Our target is a DUF2313 domain-containing protein from Kordiimonadales: MTDFSDIDLIEDLPTLKMVPSFIEVIRHIPWFRTVGEQPSEAICTAADDYAASLGFPEAYAHFVPDWEEAAYALEANNYNSPGWEAEEQERASLTDRVLSVLDDQTFEMVFSHIASETIPVVEEYAEEVRDELLIMDEEFVVAVTGLAAQAIHQAALVMLTAEDEEHPLSKRIKLFELGRIPIGIQGTSFAIY

And here is our starting design, an 82-residue minibinder: SLARFADADLSEEEWRELFALVRKSGSGHALVYYDAARAYSQAYRALANSDDDDEEKRERLRQLRERTRSWLQKVVAELERR

Backbone model:
């Protein structure tokens, strides 16, 4: 295990002490467990909060019922949507803040460690959900693992910069914590699985 | 040239070279794909170093290697798109 309690690193970025507890939180998220189900009021509220925080308060959350529709929505969003651009601006801003105090090598080491402790666990959840829902698409596991990996990276940046639960990327990971997958915001439509 | 990185057997120096390219690209997608590839490569090494030697282990090693290659191909594709 990488030791982030090194005095030199802690002086540069004290939040590095929180990496082990962050990993434990991520590993225990019920990844993908409620996809396709009728959303609770808590899930609906979380979706509205996220869209509003990202600058799209008029977007209406559309909960897609199965992976076929989710995959179609993912392809339709194709990372060119205004929602994606807003998410990327938030990520890039947080990245710049972390790199103002960490060099590239340390940044890679921290994020590589987080990924190595979380992504294989997320994959296991994806495989379980694939089997439970009888999803036949061979790309399902890789696709949802990639979406989760993005959310994990974003949440790690939020944690390292000491942003709170009101940050848009904190609200984004909250949807995964509730077992859902935000797909994209386009116009007044927010697709979520 | 970049195709050389889509090999699941990257050295530590090759990982560092790839990371520098990913950072220079400014692409958040490339960075996430890099993280995933790195995670599966490290999982492969950890499993390969275990004392077990059975068919389940060999099948998991093949899977981890293929996952590593798949994510590296995504990194390369993203870097080439830019």
């Amino acid at each position: 295990m990488t030791d982030f309690s090194d005095i030199d690193l802690i002086e540069d970025l004290p939040t590095l002490k929180m990496v082990p507890s962050f990993i434990e939180v991520i590993r225990h998220i019920p990844w993908f467990r409620t996809v396709g189900e009728q959303p609770s009021e808590a899930i609906c509220t979380a979706a509205d909060d996220y869209a509003a925080s990202l600058g799209f308060p008029e977007a209406y959350a559309h909960f897609v019922p199965d992976w076929e529709e989710a995959a179609y929505a993912l392809e339709a969003n194709n990372y060119n949507s205004p929602g994606w651009e807003a998410e990327e601006q938030e990520r890039a801003s947080l990245t710049d803040r972390v790199l103002s105090v960490l060099d590239d090598q340390t940044f890679e080491m921290v994020f590589s460690h987080i990924a190595s402790e979380t992504i294989p666990v997320v994959e296991e959840y994806a495989e379980e959900v694939r089997d439970e829902l009888l999803i036949m698409d061979e790309e399902f596991v890789v696709a949802v693992t990639g979406l989760a990996a993005q959310a994990i990276h974003q949440a790690a940046l939020v944690m390292l910069t000491a942003e709170d639960e009101e940050h848009p990327l904190s609200k984004r990971i909250k949807l995964f914590e509730l077992g859902r997958i935000p797909i994209g915001i386009q116009g007044t439509s927010f697709a979520i699985y | 040239s970049l195709a050389r990185f889509a090999d699941a057997d990257l050295s530590e120096e090759e990982w560092r070279e790839l990371f520098a390219l990913v950072r220079k690209s400014g692409s958040g997608h490339a960075l996430v794909y890099y993280d995933a590839a790195r995670a599966y490569s490290q999982a492969y090494r950890a499993l390969a170093n275990s004392d077990d030697d059975d068919e389940e282990k060999r099948e998991r090693l093949r899977q981890l290697r293929e996952r590593t290659r798949s994510w590296l191909q995504k990194v390369v594709a993203e870097l080439e798109r830019r």

The site is mostly helical. The target offers nonpolar side chains, including F107, F111, I119, V142 and A149, alongside the acids D104, E108 and E123. The binder lays helix 2 across this surface, with further contacts from helices 1 and 3. Every structure and binding outcome you'll meet is a computational prediction, and none has been measured.

We begin with D35V, in the binder's helix 2, which is predicted to leave binding about the same. The aspartate hydrogen-bonds to target H153, whereas valine rests against F111 and A115. That looks like an even trade, and the starting design remains the running best.

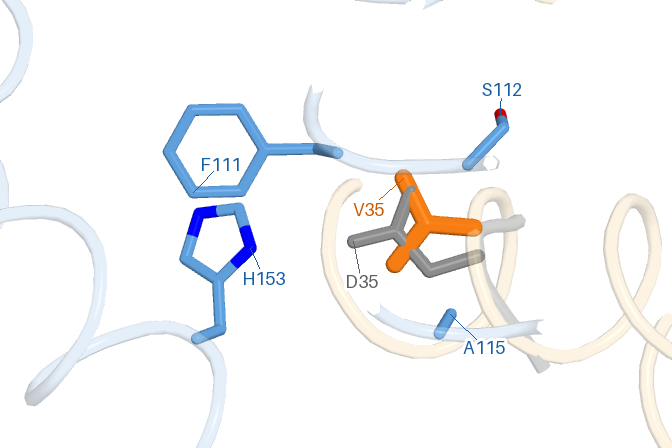
D35V is shown with target F111, S112, A115 and H153, the old side chain in gray, the new in orange and the target's residues in blue. Only one of the repeated predictions is pictured each time, with dashes for its possible hydrogen bonds; only those that persist from model to model count as bonds in the text.

Next, G28D, L31S and R67K together are predicted to weaken binding. In helix 2, D28 gains a salt bridge to target R91 and a hydrogen bond to Q150, but sits near the like charge of E88. S31 loses leucine's light touch on R91, K67 in helix 3 keeps the salt bridge to target E123, and the binder shifts. Repulsion may contribute, but we can't separate the mutations, and we keep none.

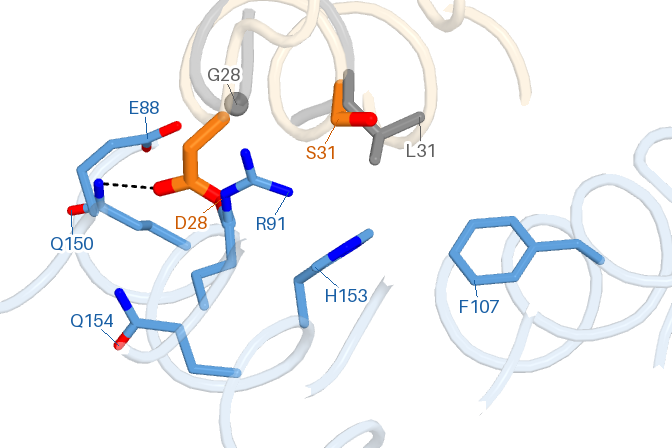
G28D and L31S appear among target E88, R91, Q150 and H153.

With A39M, in helix 2, the design is less likely to bind, by the model. Alanine sits against target A115 and S116. Methionine leaves A115 and reaches I119 and P120, and the binder moves, suggesting there is little room here. Alanine stays.

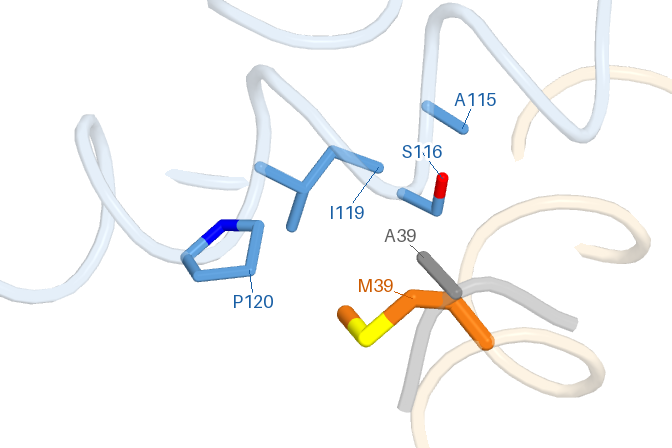
A39M faces target A115, S116, I119 and P120.

One turn back, A36I is predicted to strengthen binding greatly. Alanine only grazes target I119, while isoleucine presses against both I119 and A149, probably filling a hydrophobic gap. This mutant becomes the running best.

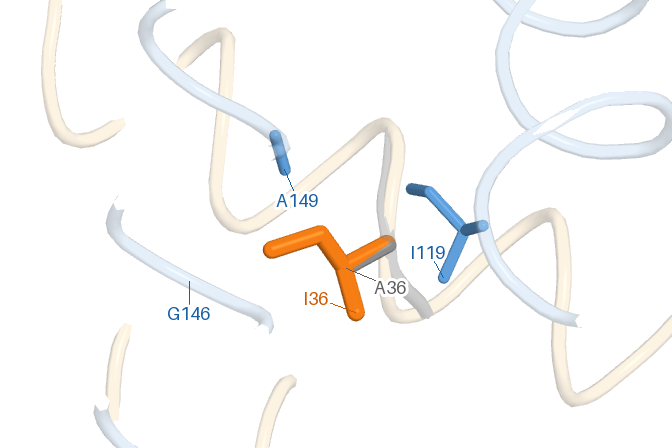
A36I lies beside target I119, G146 and A149.

On top of that, Y33D, D52L and S70I give what is expected to be a stronger binder. Position 33, in helix 2, loses its hydrogen bond to target Y79, and binder H29 forms one instead. L52, in a loop, has no lasting contact with the target, and I70, in helix 3, just brushes V142. These contacts don't clearly explain the gain or single out a mutation. All three carry forward.

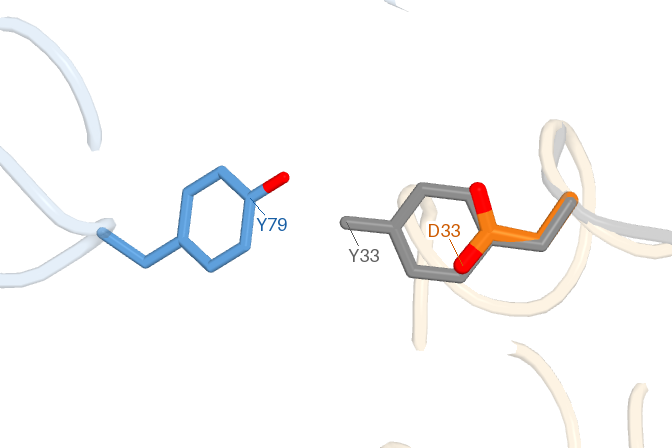
Y33D is drawn with target Y79.

Now take D35F, which is predicted to strengthen binding. The aspartate touches target F111 and hydrogen-bonds to H153. Phenylalanine gives up that bond but nestles among F107, E108, F111, S112 and H153. A broad ring presumably suits this partly aromatic pocket, filling space that valine could not. F35 joins the running best.

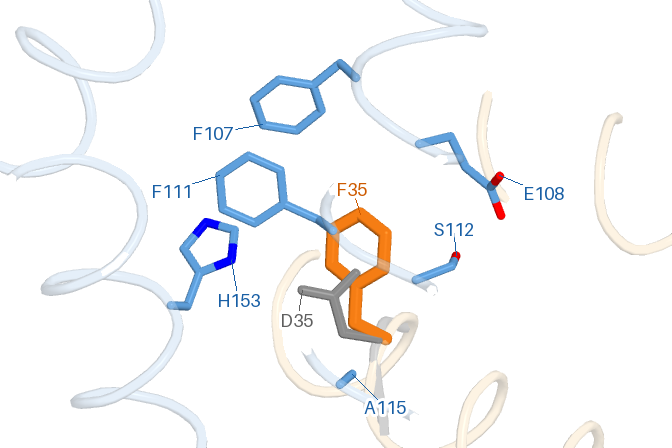
D35F sits among target F107, E108, F111, S112 and H153.

In helix 3, W71S makes little difference to predicted binding. Tryptophan lies over target V142 and G146, and serine holds neither. Elsewhere, binder F19 gains contact with F107, while binder Y40 loses its hydrogen bond to E123. So a large side chain can touch the target and still seem dispensable. The running best keeps W71.

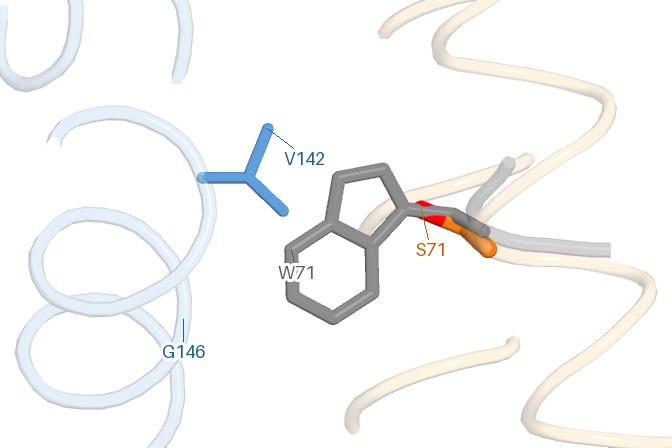
W71S is shown near target V142 and G146.

Combining F35D, I36A and I70S is predicted to weaken binding severely. These mutations restore the starting residues, removing the ring beside target F111, the packing against I119 and A149, and the faint touch on V142. The model can no longer place the binder reliably. That fits the earlier gains at 35 and 36, though this mutant can't apportion the loss. We set it aside.

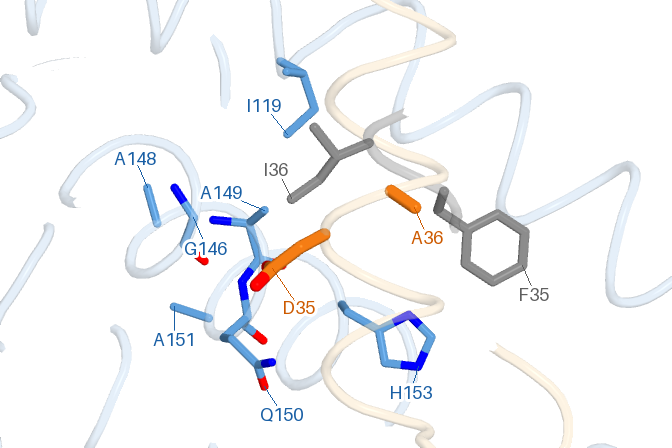
F35D and I36A, laid onto the earlier design's pose, appear with target I119, A149, Q150 and H153.

The mutant carrying Y40H, Q42E and R81M is about as likely to bind as the running best, by the model. In helix 2, histidine preserves tyrosine's hydrogen bond to target E123 but not its contact with I119, and position 42 still only skims S116. Binder position 81, in helix 3, stays off the interface. Gains and losses elsewhere may cancel, and nothing carries forward.

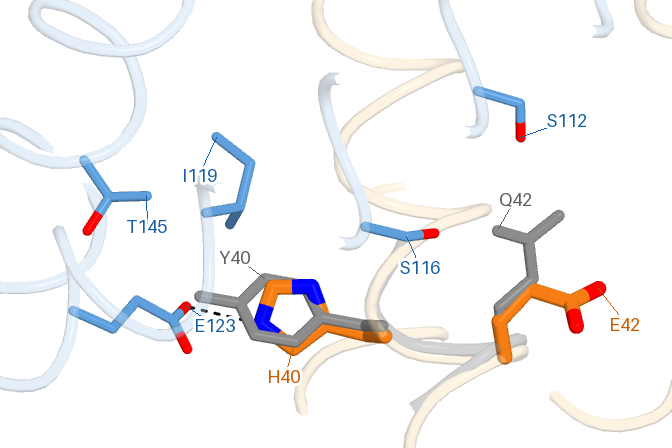
Y40H and Q42E are drawn with target S112, S116, I119 and E123.

With F35Q, we expect a weaker binder. Glutamine still touches target F111 and hydrogen-bonds to S112, including its backbone, but gives up the ring's packing against F107, E108 and H153. Polar bonds apparently don't repay that lost surface, so phenylalanine stays.

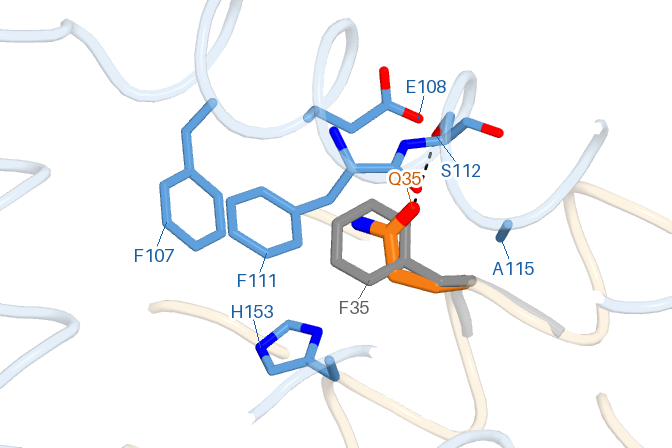
F35Q appears with target F107, E108, F111, S112 and H153.

L31M, early in helix 2, leaves predicted binding essentially unchanged. Leucine leans on target H153, and methionine adds F107, while binder H29 loses its packing against W84. Either hydrophobic side chain seems to serve, and we keep leucine.

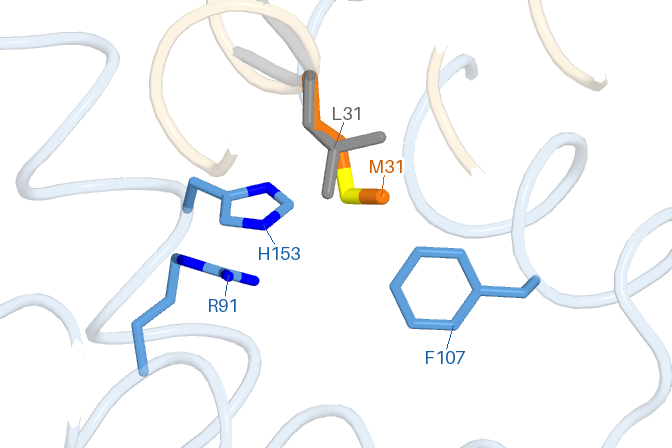
L31M lies near target R91, F107 and H153.

Farther along that helix, R45L is expected to bind about equally well. Neither arginine nor leucine engages the target consistently, which probably explains why removing the charge matters so little. The running best stands.

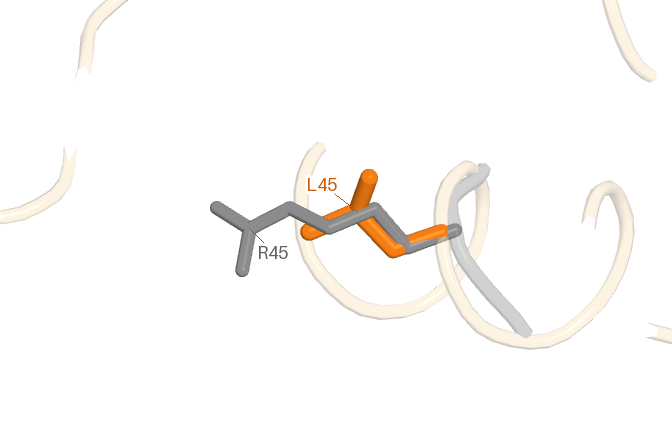
R45L is shown with no target residue close enough to draw.

Together, R23A, A39R and R81L make the design far less likely to bind, by the model. In helix 1, A23 loses the salt bridge to target D104. R39 forms one with E123 but leaves A115 and I119, while binder Y40 loses I119 and binder R60 loses its own bridge to E123. Binder position 81 remains uninvolved. Crowding at 39 and the loss at 23 could both contribute, and we discard all three mutations.

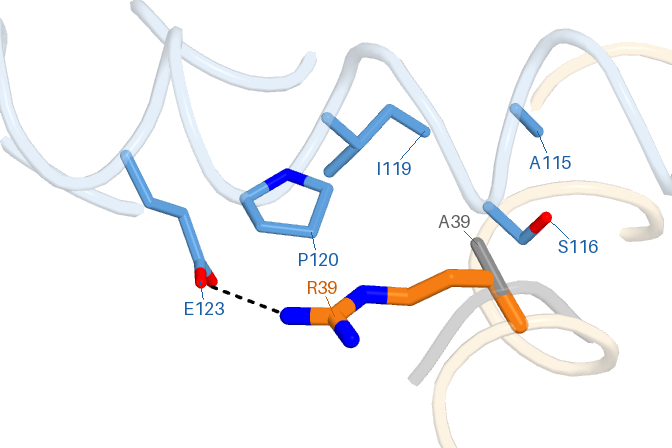
A39R faces target A115, S116, I119, P120 and E123.

S27A, in the loop before helix 2, is predicted to be roughly neutral. Serine's glancing contact with target E88 disappears, as does the hydrogen bond from binder G28's backbone to that residue. This edge seems to contribute little, and serine stays.

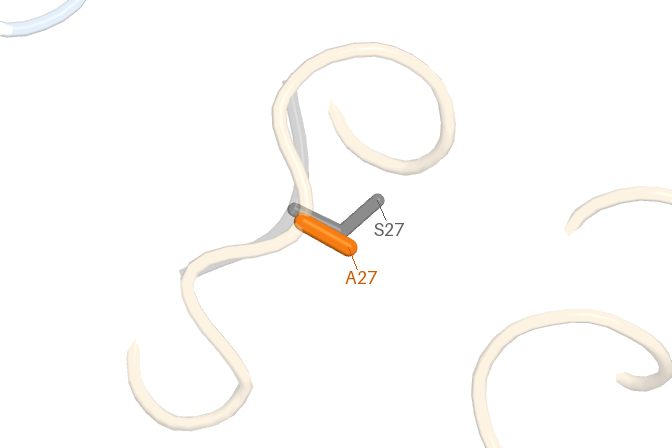
S27A appears without target residues, none being near enough to draw.

In helix 3, R67Y gives what we expect to be a comparable binder. Arginine's salt bridge to target E123 gives way to tyrosine lying against E123 and V142. The new packing may offset the lost charge pair. We keep arginine.

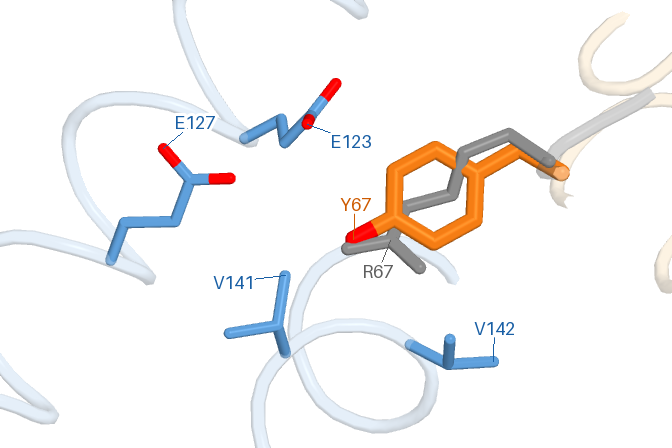
R67Y is drawn with target E123, E127, V141 and V142.

R38N, in helix 2, hardly changes the modelled likelihood of binding. A salt bridge to target E108 is exchanged for a hydrogen bond to S112, suggesting that this charge pair is replaceable too. The running best is unchanged.

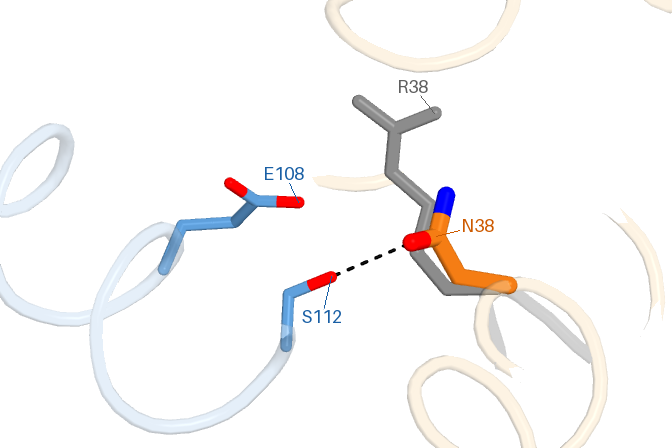
R38N sits beside target E108 and S112.

Next door, A39L is predicted to weaken binding. Leucine keeps alanine's contacts with target A115, S116 and I119 and adds P120. Yet despite some gains elsewhere, binder Y40 stops packing against I119 and E123, and binder R60 loses its salt bridge to E123. As with methionine, the extra bulk probably disturbs how the helix sits, so alanine stays.

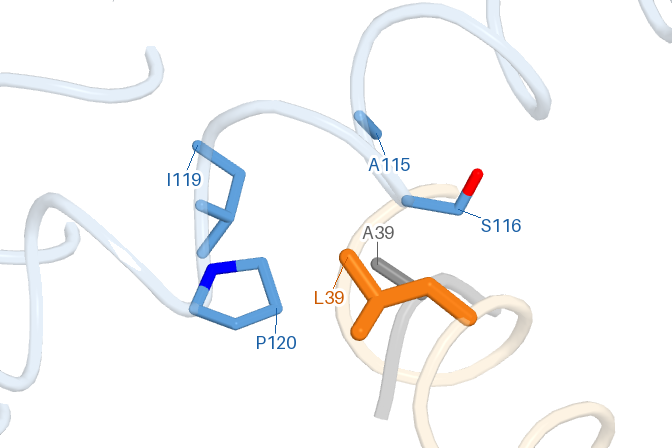
A39L is shown against target A115, S116, I119 and P120.

The best design overall, then, carries Y33D, D35F, A36I, D52L and S70I. Its interface is confidently modelled, and it is expected to be a far stronger binder than the start.

Here is its sequence: SLARFADADLSEEEWRELFALVRKSGSGHALVDYFIARAYSQAYRALANSDLDDEEKRERLRQLRERTRIWLQKVVAELERR

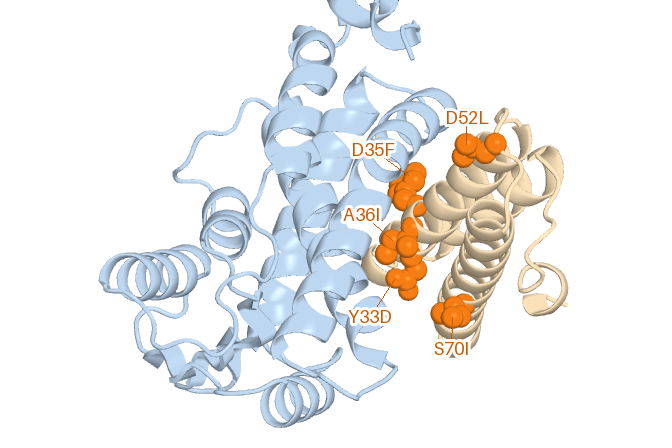
The whole final complex shows the target in pale blue and the binder in pale orange, with side chains that differ from the start as orange spheres.

So what does this target want? The predictions favor a closely fitted hydrophobic face on the binder's helix 2: an aromatic ring at 35 against target F107, F111 and H153, a branched aliphatic side chain at 36 against I119 and A149, and a small alanine at 39 against A115 and S116. Binder L31 and V32 extend that face, and polar or basic side chains around it meet target D104, E108 and E123.

The model tolerates the substitutions tried at binder positions 27, 38, 45 and 71, as well as methionine at 31 and tyrosine at 67. It argues against trading the ring at 35 for a polar side chain, shrinking 36 back to alanine and, less certainly, placing an acid beside target E88. And it consistently disfavors bulk at 39, just one helical turn from where larger side chains are predicted to help.